Nanobody design against an ester cyclase

Target, ester cyclase: MELMQTLDDAWNAQDIDTFNSRHHEDVVVRWPGKPETHGQHNHEAEARDFFKAFPDQRLGNRPYKVLFASGDWTCSIARFTGTMTGPMTGPDGNEIPPTGKSFDVDFCTVARWVDGKIAEENLFYDLTTFMKQIGLA

Starting nanobody, numbered sequentially along the chain: QVQLVESGGGLVQAGGSLRLSCAASGSTSSIIGVGWYRQAPGKQRELVATILVFGFIIYADSVKGRFTISRDNAKNTVYLQMNSLKPEDTAVYYCRHLLYRSGENEDYWGQGTQVTVSS

The predicted pose of the binder on its target:
């Protein structure tokens, strides 16, 4: 559980090197409603895209709303916030200008750890609410 | 101005398949959502499938596993592959493009294409 705590500290600091080091090179990341992300570098690209659009994003990990472990698995729920002050790439490859609007949702992470690194990760949040809050719905 | 033209509707037996197409023309910068809605007689227009930012896709629960939305960016065309069609899928299907520019959402709709699924 300390590993999950410090992973999200790295996310909040936007410390890409530490963030990547906590994932296996061949990590599988599952997002509801889109194809699985395979590999540490592809997951890094997702993080960089998100940080570009939401430079002030934060996960509430001290404390989490929920944090527990069972065997090699951890499950967390955190308050996730940010404001769209940067651009975002749309479905057609063109940039969407910042809306200046903020999101505030619960974010759930279910991860399997192998040798101190995430081998697979399942990420859940209310996408419809998120899109509405940031003014893109 | 954005213009949307749907095609591919028609009459099909239950269990059959159709592929809808929506070609977009005009000024299509800053697209934030592309998708399909449907309206059955006497009912409100409802979401079927939409492609959003970050590559996310939302399907209505009633079509998950049967319908697949996709986009060809070079042709500026969005598709809806409809498999295992049911009589409940009978409706006019509308293409929708949602754009964000000049601080406002801009909402564009096609004229619609009829899909009729016989039992």
């Amino acid at each position: 559980m300390e590993l999950m705590q410090t992973l999200d500290d790295a996310w909040n600091a936007q410390d890409i090197d530490t963030f990547n080091s906590r994932h296996h090179e061949d990590v599988v990341v599952r997002w509801p409603g889109k194809p699985e992300t395979h590999g540490q570098h592809n997951h890094e690209a997702e993080a960089r895209d998100f940080f570009k659009a939401f430079p002030d994003q934060r996960l509430g990990n001290r404390p989490y709303k929920v944090l527990f472990a069972s065997g090699d698995w951890t499950c967390s729920i955190a308050r996730f916030t940010g404001t769209m002050t940067g651009p975002m790439t749309g479905p057609d490859g063109n940039e969407i200008p910042p809306t200046g609007k903020s999101f505030d949702v619960d974010f759930c992470t279910v991860a399997r750890w192998v040798d101190g690194k995430i081998a697979e990760e399942n990420l859940f949040y209310d996408l419809t609410t998120f899109m509405k809050q940031i003014g893109l719905a | 101005q954005v213009q949307l033209v749907e095609s591919g509707g028609g009459l099909v037996q239950a269990g059959g398949s159709l592929r809808l197409s929506c070609a977009a023309s005009g000024s299509t910068s800053s697209i934030i959502g592309v998708g399909w809605y449907r309206q059955a007689p006497g009912k409100q227009r409802e979401l079927v499938a939409t492609i959003l930012v970050f590559g996310f896709i939302i399907y209505a629960d009633s079509v998950k596993g049967r319908f697949t939305i996709s986009r060809d960016n070079a042709k500026n065309t969005v598709y809806l592959q409809m498999n295992s069609l049911k009589p409940e899928d009978t409706a006019v299907y509308y293409c929708r493009h949602l754009l964000y520019r000049s601080g406002e959402n801009e909402d564009y709709w096609g004229q619609g294409t009829q899909v009729t699924v016989s039992s």

Every structure described here, and every gain, loss or lack of change, is a computed estimate rather than a measurement.

The first candidate, Y100L in CDR3, ranks far lower than the starting design. The binder's tyrosine lies against target I96, P97, T99 and L136, whereas the leucine variant cannot be placed reliably on the target. Leucine is hydrophobic too, but it probably lacks the reach and flat face needed to span these residues.

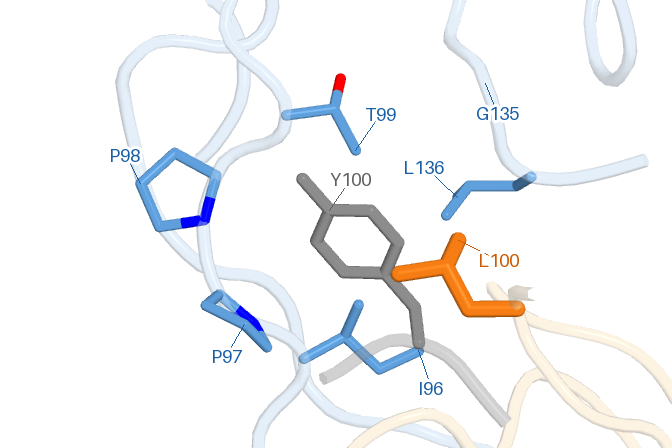
Y100L beside target I96, P97, T99 and L136, with the old side chain gray, the new one orange and target residues blue. The close-ups each come from a single predicted structure, whose polar contacts are dashed; some don't hold up in repeat predictions, and the text doesn't count them.

V53S+G55W, both in CDR2, is predicted to be strongly deleterious. Binder V53 rests on target M88 and M131, while G55 only grazes target G33 and K34. The variant has no dependable pose. Serine may suit the methionines poorly, or tryptophan may crowd the loop, and the pair does not separate these effects.

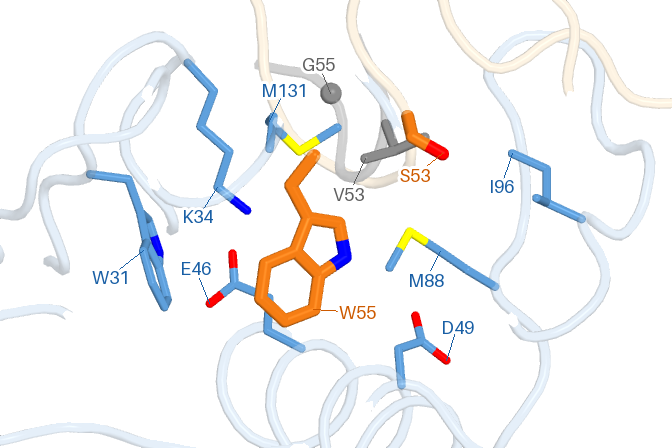
V53S+G55W with target W31, K34, M88 and M131.

F54R+Y100S also ranks far lower. In CDR2, binder F54 sits among target F50, F54, M88 and F130, and its backbone hydrogen-bonds to target K34. The replacements put a charge into that nonpolar group and remove the ring at binder position 100. Either could explain why no convincing complex emerges.

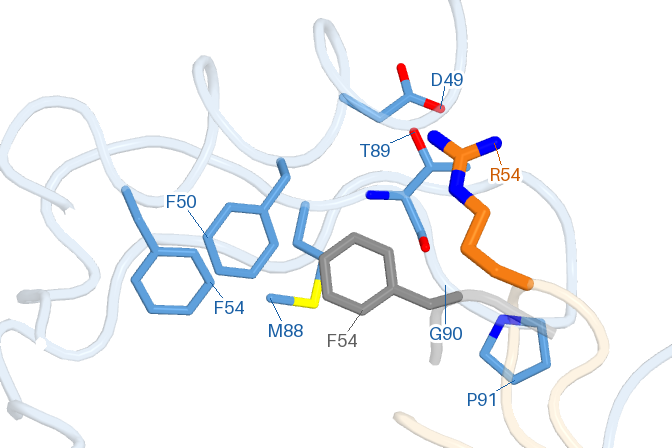
F54R laid onto the earlier design's pose, near target F50, F54 and M88.

S30G+I31L, in CDR1, ranks higher and becomes the running best. Leucine keeps the isoleucine's contacts with target P91 and D92, and glycine brushes target I96 as well as E95 and P97, which serine already skimmed. Elsewhere, binder I32, L52 and F54 lose their packing against target I96, L127 and F54, respectively. These contacts do not explain the gain, and neither replacement can be credited alone.

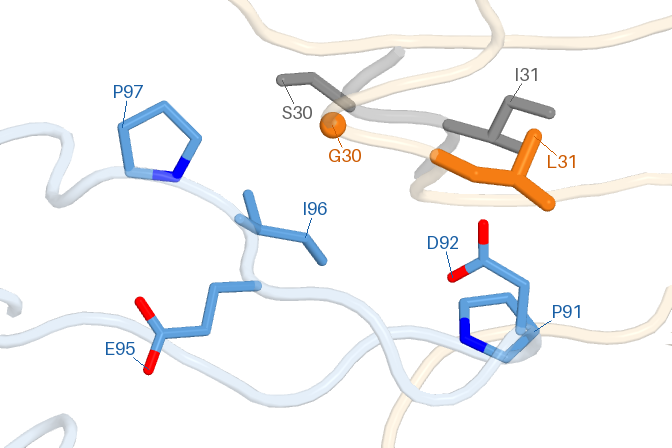
S30G+I31L with target P91, D92, E95, I96 and P97.

Built on that design, F54I+I57L is predicted to be highly deleterious. Binder F54 had been contacting target F50, M88 and F130, and I57 had formed a backbone-to-backbone hydrogen bond with target G33. The new pose is too uncertain to read. Both replacements stay hydrophobic, which suggests that shape matters at one or both positions.

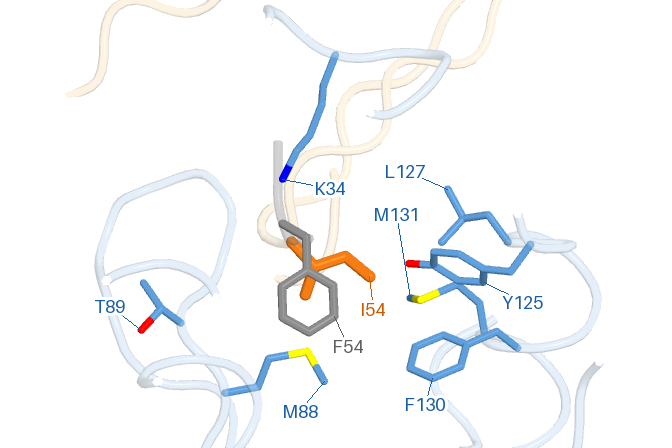
F54I laid onto the earlier design's pose, near target K34, M88 and F130.

Y100Q ranks lower than the running best. Glutamine hydrogen-bonds to the backbone of target G135 but gives up the tyrosine's contacts with target I96, P97, T99 and L136. CDR2 gains contacts with target M131 and L136, while binder F54 loses its bond to target K34. A new hydrogen bond seems to be poor compensation for the ring's broad surface.

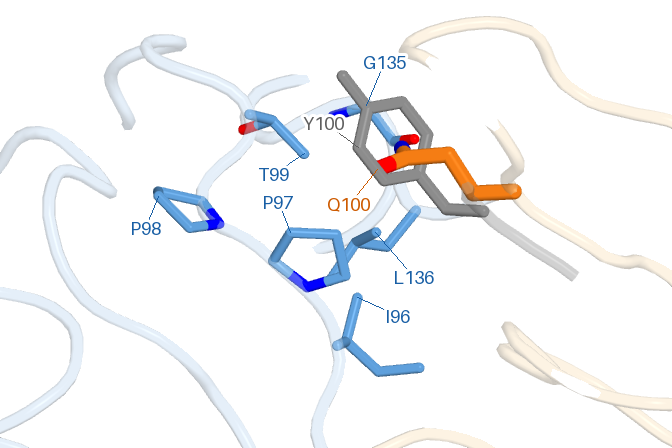
Y100Q with target I96, P97, T99, G135 and L136.

With L52F+Y100N, the candidate ranks much lower. Binder L52, in CDR2, had been only lightly touching target P91 and L127, and the variant yields no trustworthy pose. Removing the tyrosine again is a plausible cause, although the bulkier residue at 52 may contribute.

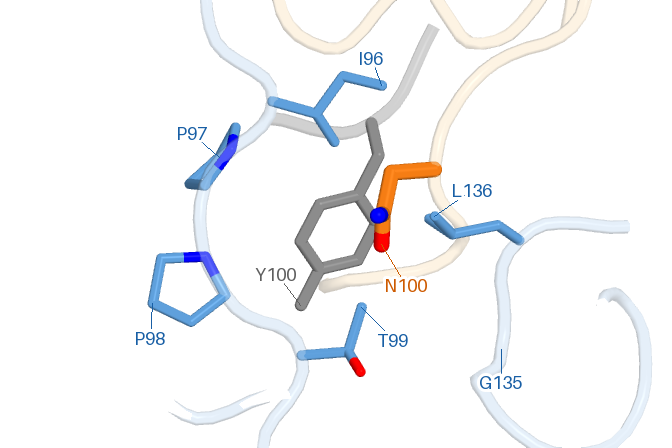
Y100N laid onto the earlier design's pose, near target I96, P97, T99 and L136.

The CDR3 pair R101N+N105Q is predicted to be deleterious. Binder position 101 loses its faint contact with target P97, while Q105 preserves the asparagine's hydrogen bond to the backbone of target G135. Farther away, CDR2 gains contacts with target M131 and L136 but loses those with W31 and F130, along with the bond to K34. The cost may lie in this rearrangement rather than at the replaced residues.

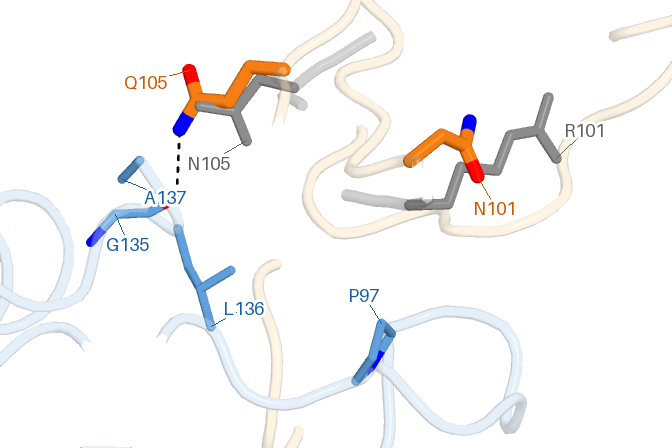
R101N+N105Q with target P97, G135 and L136.

L31W ranks far below the running best. The binder's leucine lies against target P91 and D92, and with tryptophan the complex can no longer be modelled with confidence. Since isoleucine and leucine both fit here, the large indole is probably too bulky for the space beside this target loop.

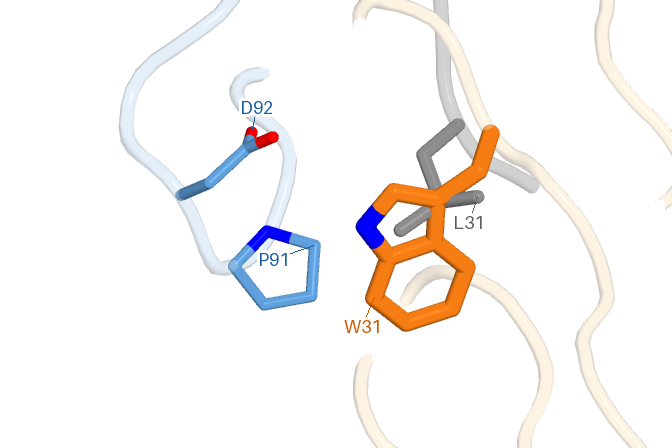
L31W next to target P91 and D92.

V53P is predicted to be beneficial and is carried forward. Proline retains the valine's contacts with target M88 and M131, and binder F54 loses its contact with target F130. Added packing therefore does not account for the gain. Proline restricts the backbone, so it may hold CDR2 in a suitable shape while still offering the methionines a compact nonpolar surface.

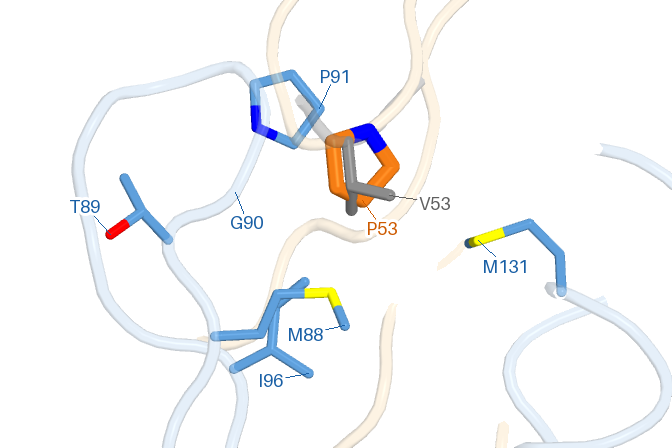
V53P with target M88, P91, I96 and M131.

T28Y+L52I ranks lower than this new running best. In CDR1, tyrosine stays as marginal to target D92 as threonine was. Binder I52 keeps the contact with target L127 and adds M131, and P53 gains target P91 and I96. The drop is not explained by these additions, a reminder that more contacts need not mean a better design.

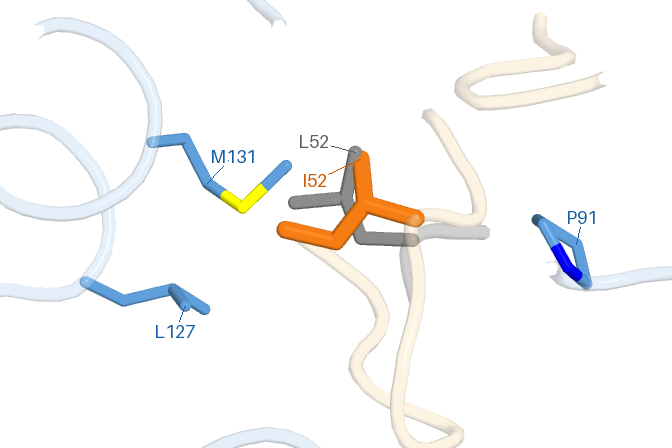
L52I with target P91, L127 and M131.

T28I+I32V, both in CDR1, ranks higher, and the running best takes on both replacements. Binder position 28 still makes only glancing contact with target D92. Valine at 32 contacts both target I96 and L136, where the isoleucine had been reaching just L136. The shorter side chain may settle more easily between these hydrophobic residues, though its effect is not isolated from that of T28I.

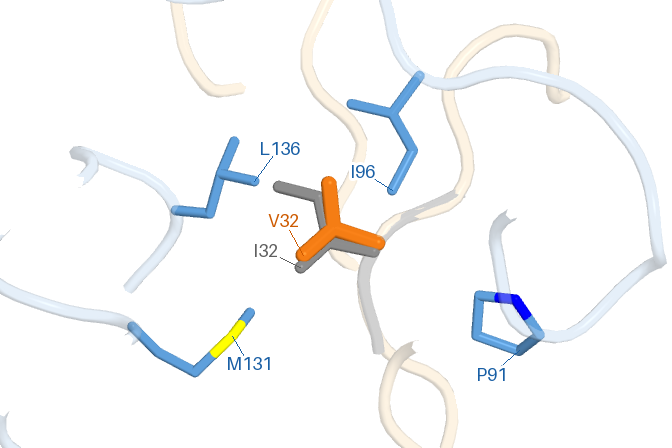
I32V with target P91, I96, M131 and L136.

For G30D+G55R, the prediction is strongly deleterious. Binder D30 rests on target P97, where glycine had skimmed E95, I96 and P97. Binder R55 remains peripheral to target G33 and K34. The contacts reveal little, but aspartate near target E95 and arginine near K34 could each meet a like charge, and either loop may depend on glycine's backbone freedom.

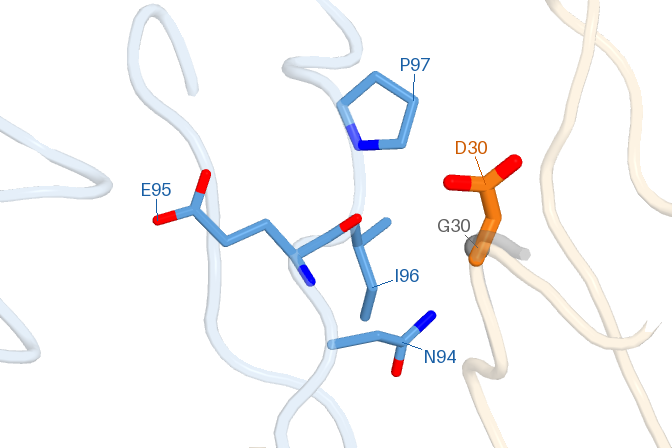
G30D with target E95, I96 and P97.

G55R+I58T likewise ranks far lower. Binder I58, in CDR2, had been lying against target L127, and the variant finds no reliable placement. Threonine offers that leucine less nonpolar surface. Every candidate that puts a large residue at binder position 55 has also fared badly, hinting that glycine matters there, but each carries a second replacement.

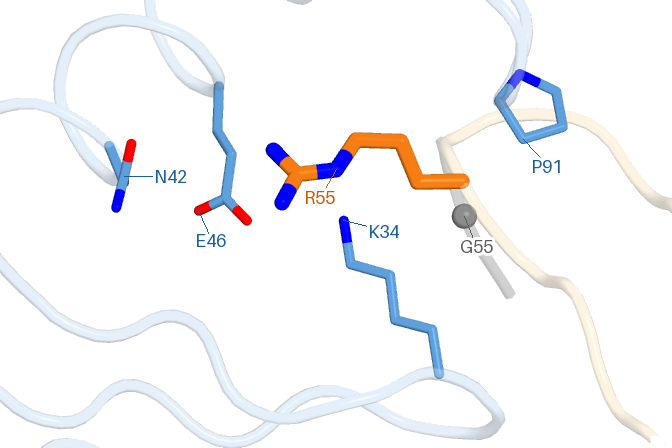
G55R with target K34, N42, E46 and P91.

Y100L, now tried on the running best, is predicted to be highly deleterious. This time a pose can be read: leucine only brushes target I96, P97, T99 and L136, all of which tyrosine contacts closely. Binder L98 also loses target A137. This supports the inference that leucine is too small to cover the patch.

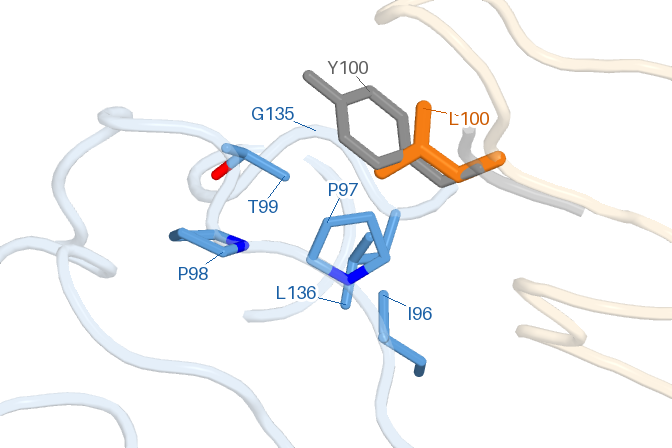
Y100L with target I96, P97, T99 and L136.

I57V is predicted to be neutral and is not carried forward. The hydrogen bond between binder position 57 and target G33 persists. Because it joins backbone to backbone, shortening the side chain while keeping its beta branch probably changes little.

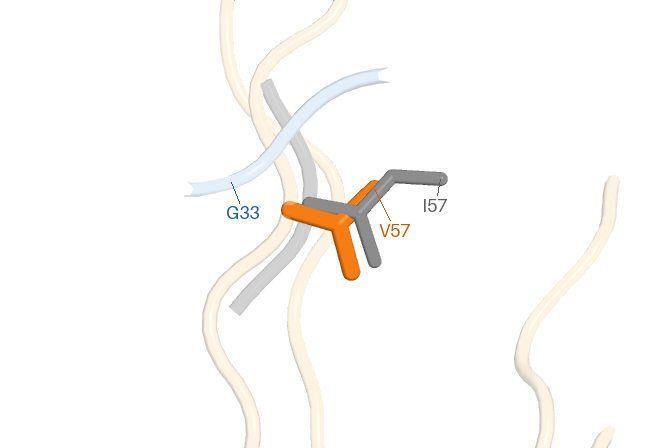
I57V next to target G33.

The candidate F54N+N105V ranks much lower. Binder N54 keeps target M88 and forms hydrogen bonds to the backbone of T89, but loses target D49, F50 and F54 and the bond to K34. Valine at binder position 105 cannot make the side-chain hydrogen bond to target G135. Binder F56 and L98 shed contacts too, while binder V34 gains target P91. The new polar bonds apparently do not offset these combined losses.

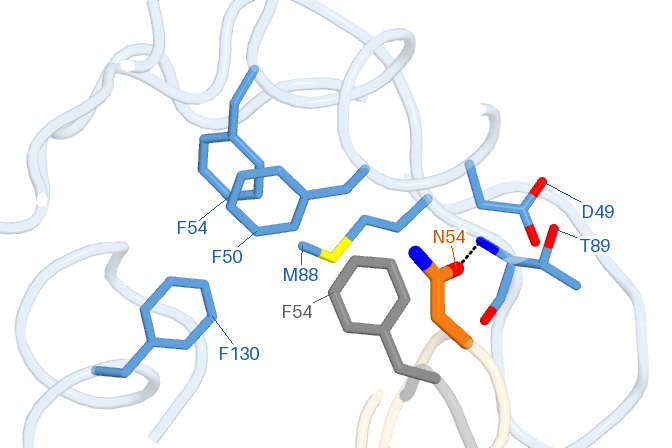
F54N with target D49, F50, F54, M88 and T89.

P53L+L98I is predicted to be strongly deleterious. Binder L53 keeps target M88 and M131 but loses I96, and in CDR3, I98 no longer holds the leucine's contact with target A137. Binder L52 shifts from target L127 to M131, and I58 also leaves L127. Losing proline's constraint or changing the branching at 98 could be responsible.

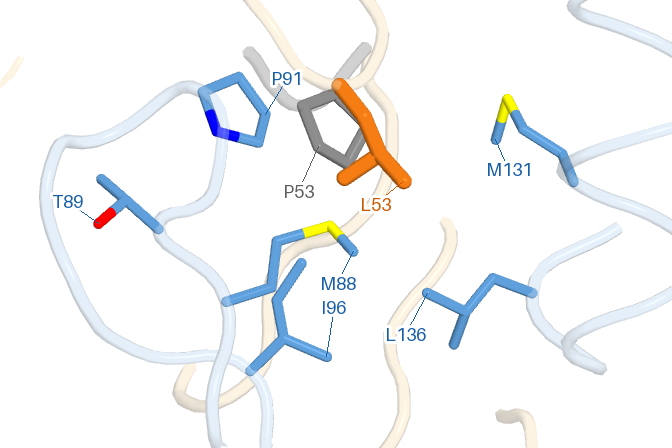
P53L with target M88, I96, M131 and L136.

The best design overall carries T28I+S30G+I31L+I32V+V53P. It ranks far higher than the start, and its predicted interface is moderately confident.

Final nanobody: QVQLVESGGGLVQAGGSLRLSCAASGSISGLVGVGWYRQAPGKQRELVATILPFGFIIYADSVKGRFTISRDNAKNTVYLQMNSLKPEDTAVYYCRHLLYRSGENEDYWGQGTQVTVSS

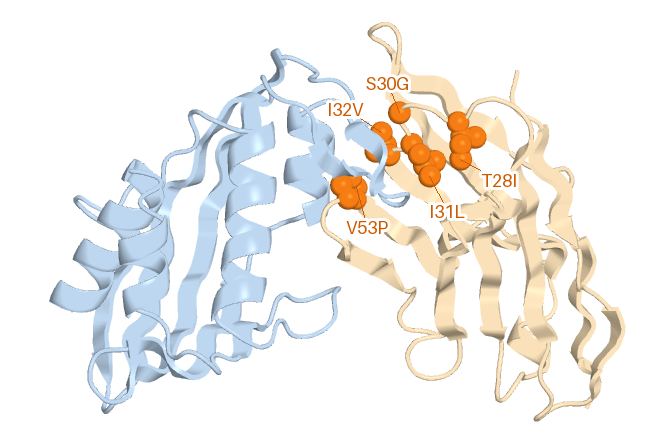
The whole final complex, with the target pale blue, the binder pale orange and side chains that differ from the start as orange spheres.

The predictions favor a largely hydrophobic interface carried by CDR2, with support from CDR1 and CDR3. In CDR2, they favor proline at 53 against target M88, I96 and M131, and phenylalanine at 54 against target D49, F50, F54 and M88, although 54 is only ever replaced alongside another position. Binder F56, never varied, covers target W31 through K34, Y125 and L127, and binder L52 and I58 also meet L127. Backbone hydrogen bonds link binder 54 to target K34 and binder 57 to target G33, with isoleucine or valine serving equally at 57.

In CDR3, the clearest preference is for tyrosine at 100, spanning target I96, P97, T99 and L136. Beside it, binder L98 contacts target A137 and N105 donates a hydrogen bond to target G135. In CDR1, the predictions favor modest aliphatic side chains, with L31 on target P91 and D92 and V32 on target I96 and L136. They argue against tryptophan at binder position 31 and against smaller aliphatic or polar residues at 100. Less certainly, since the evidence comes from paired replacements, they also disfavor giving up the ring at 54 or placing bulky or charged residues at the binder's glycines 30 and 55.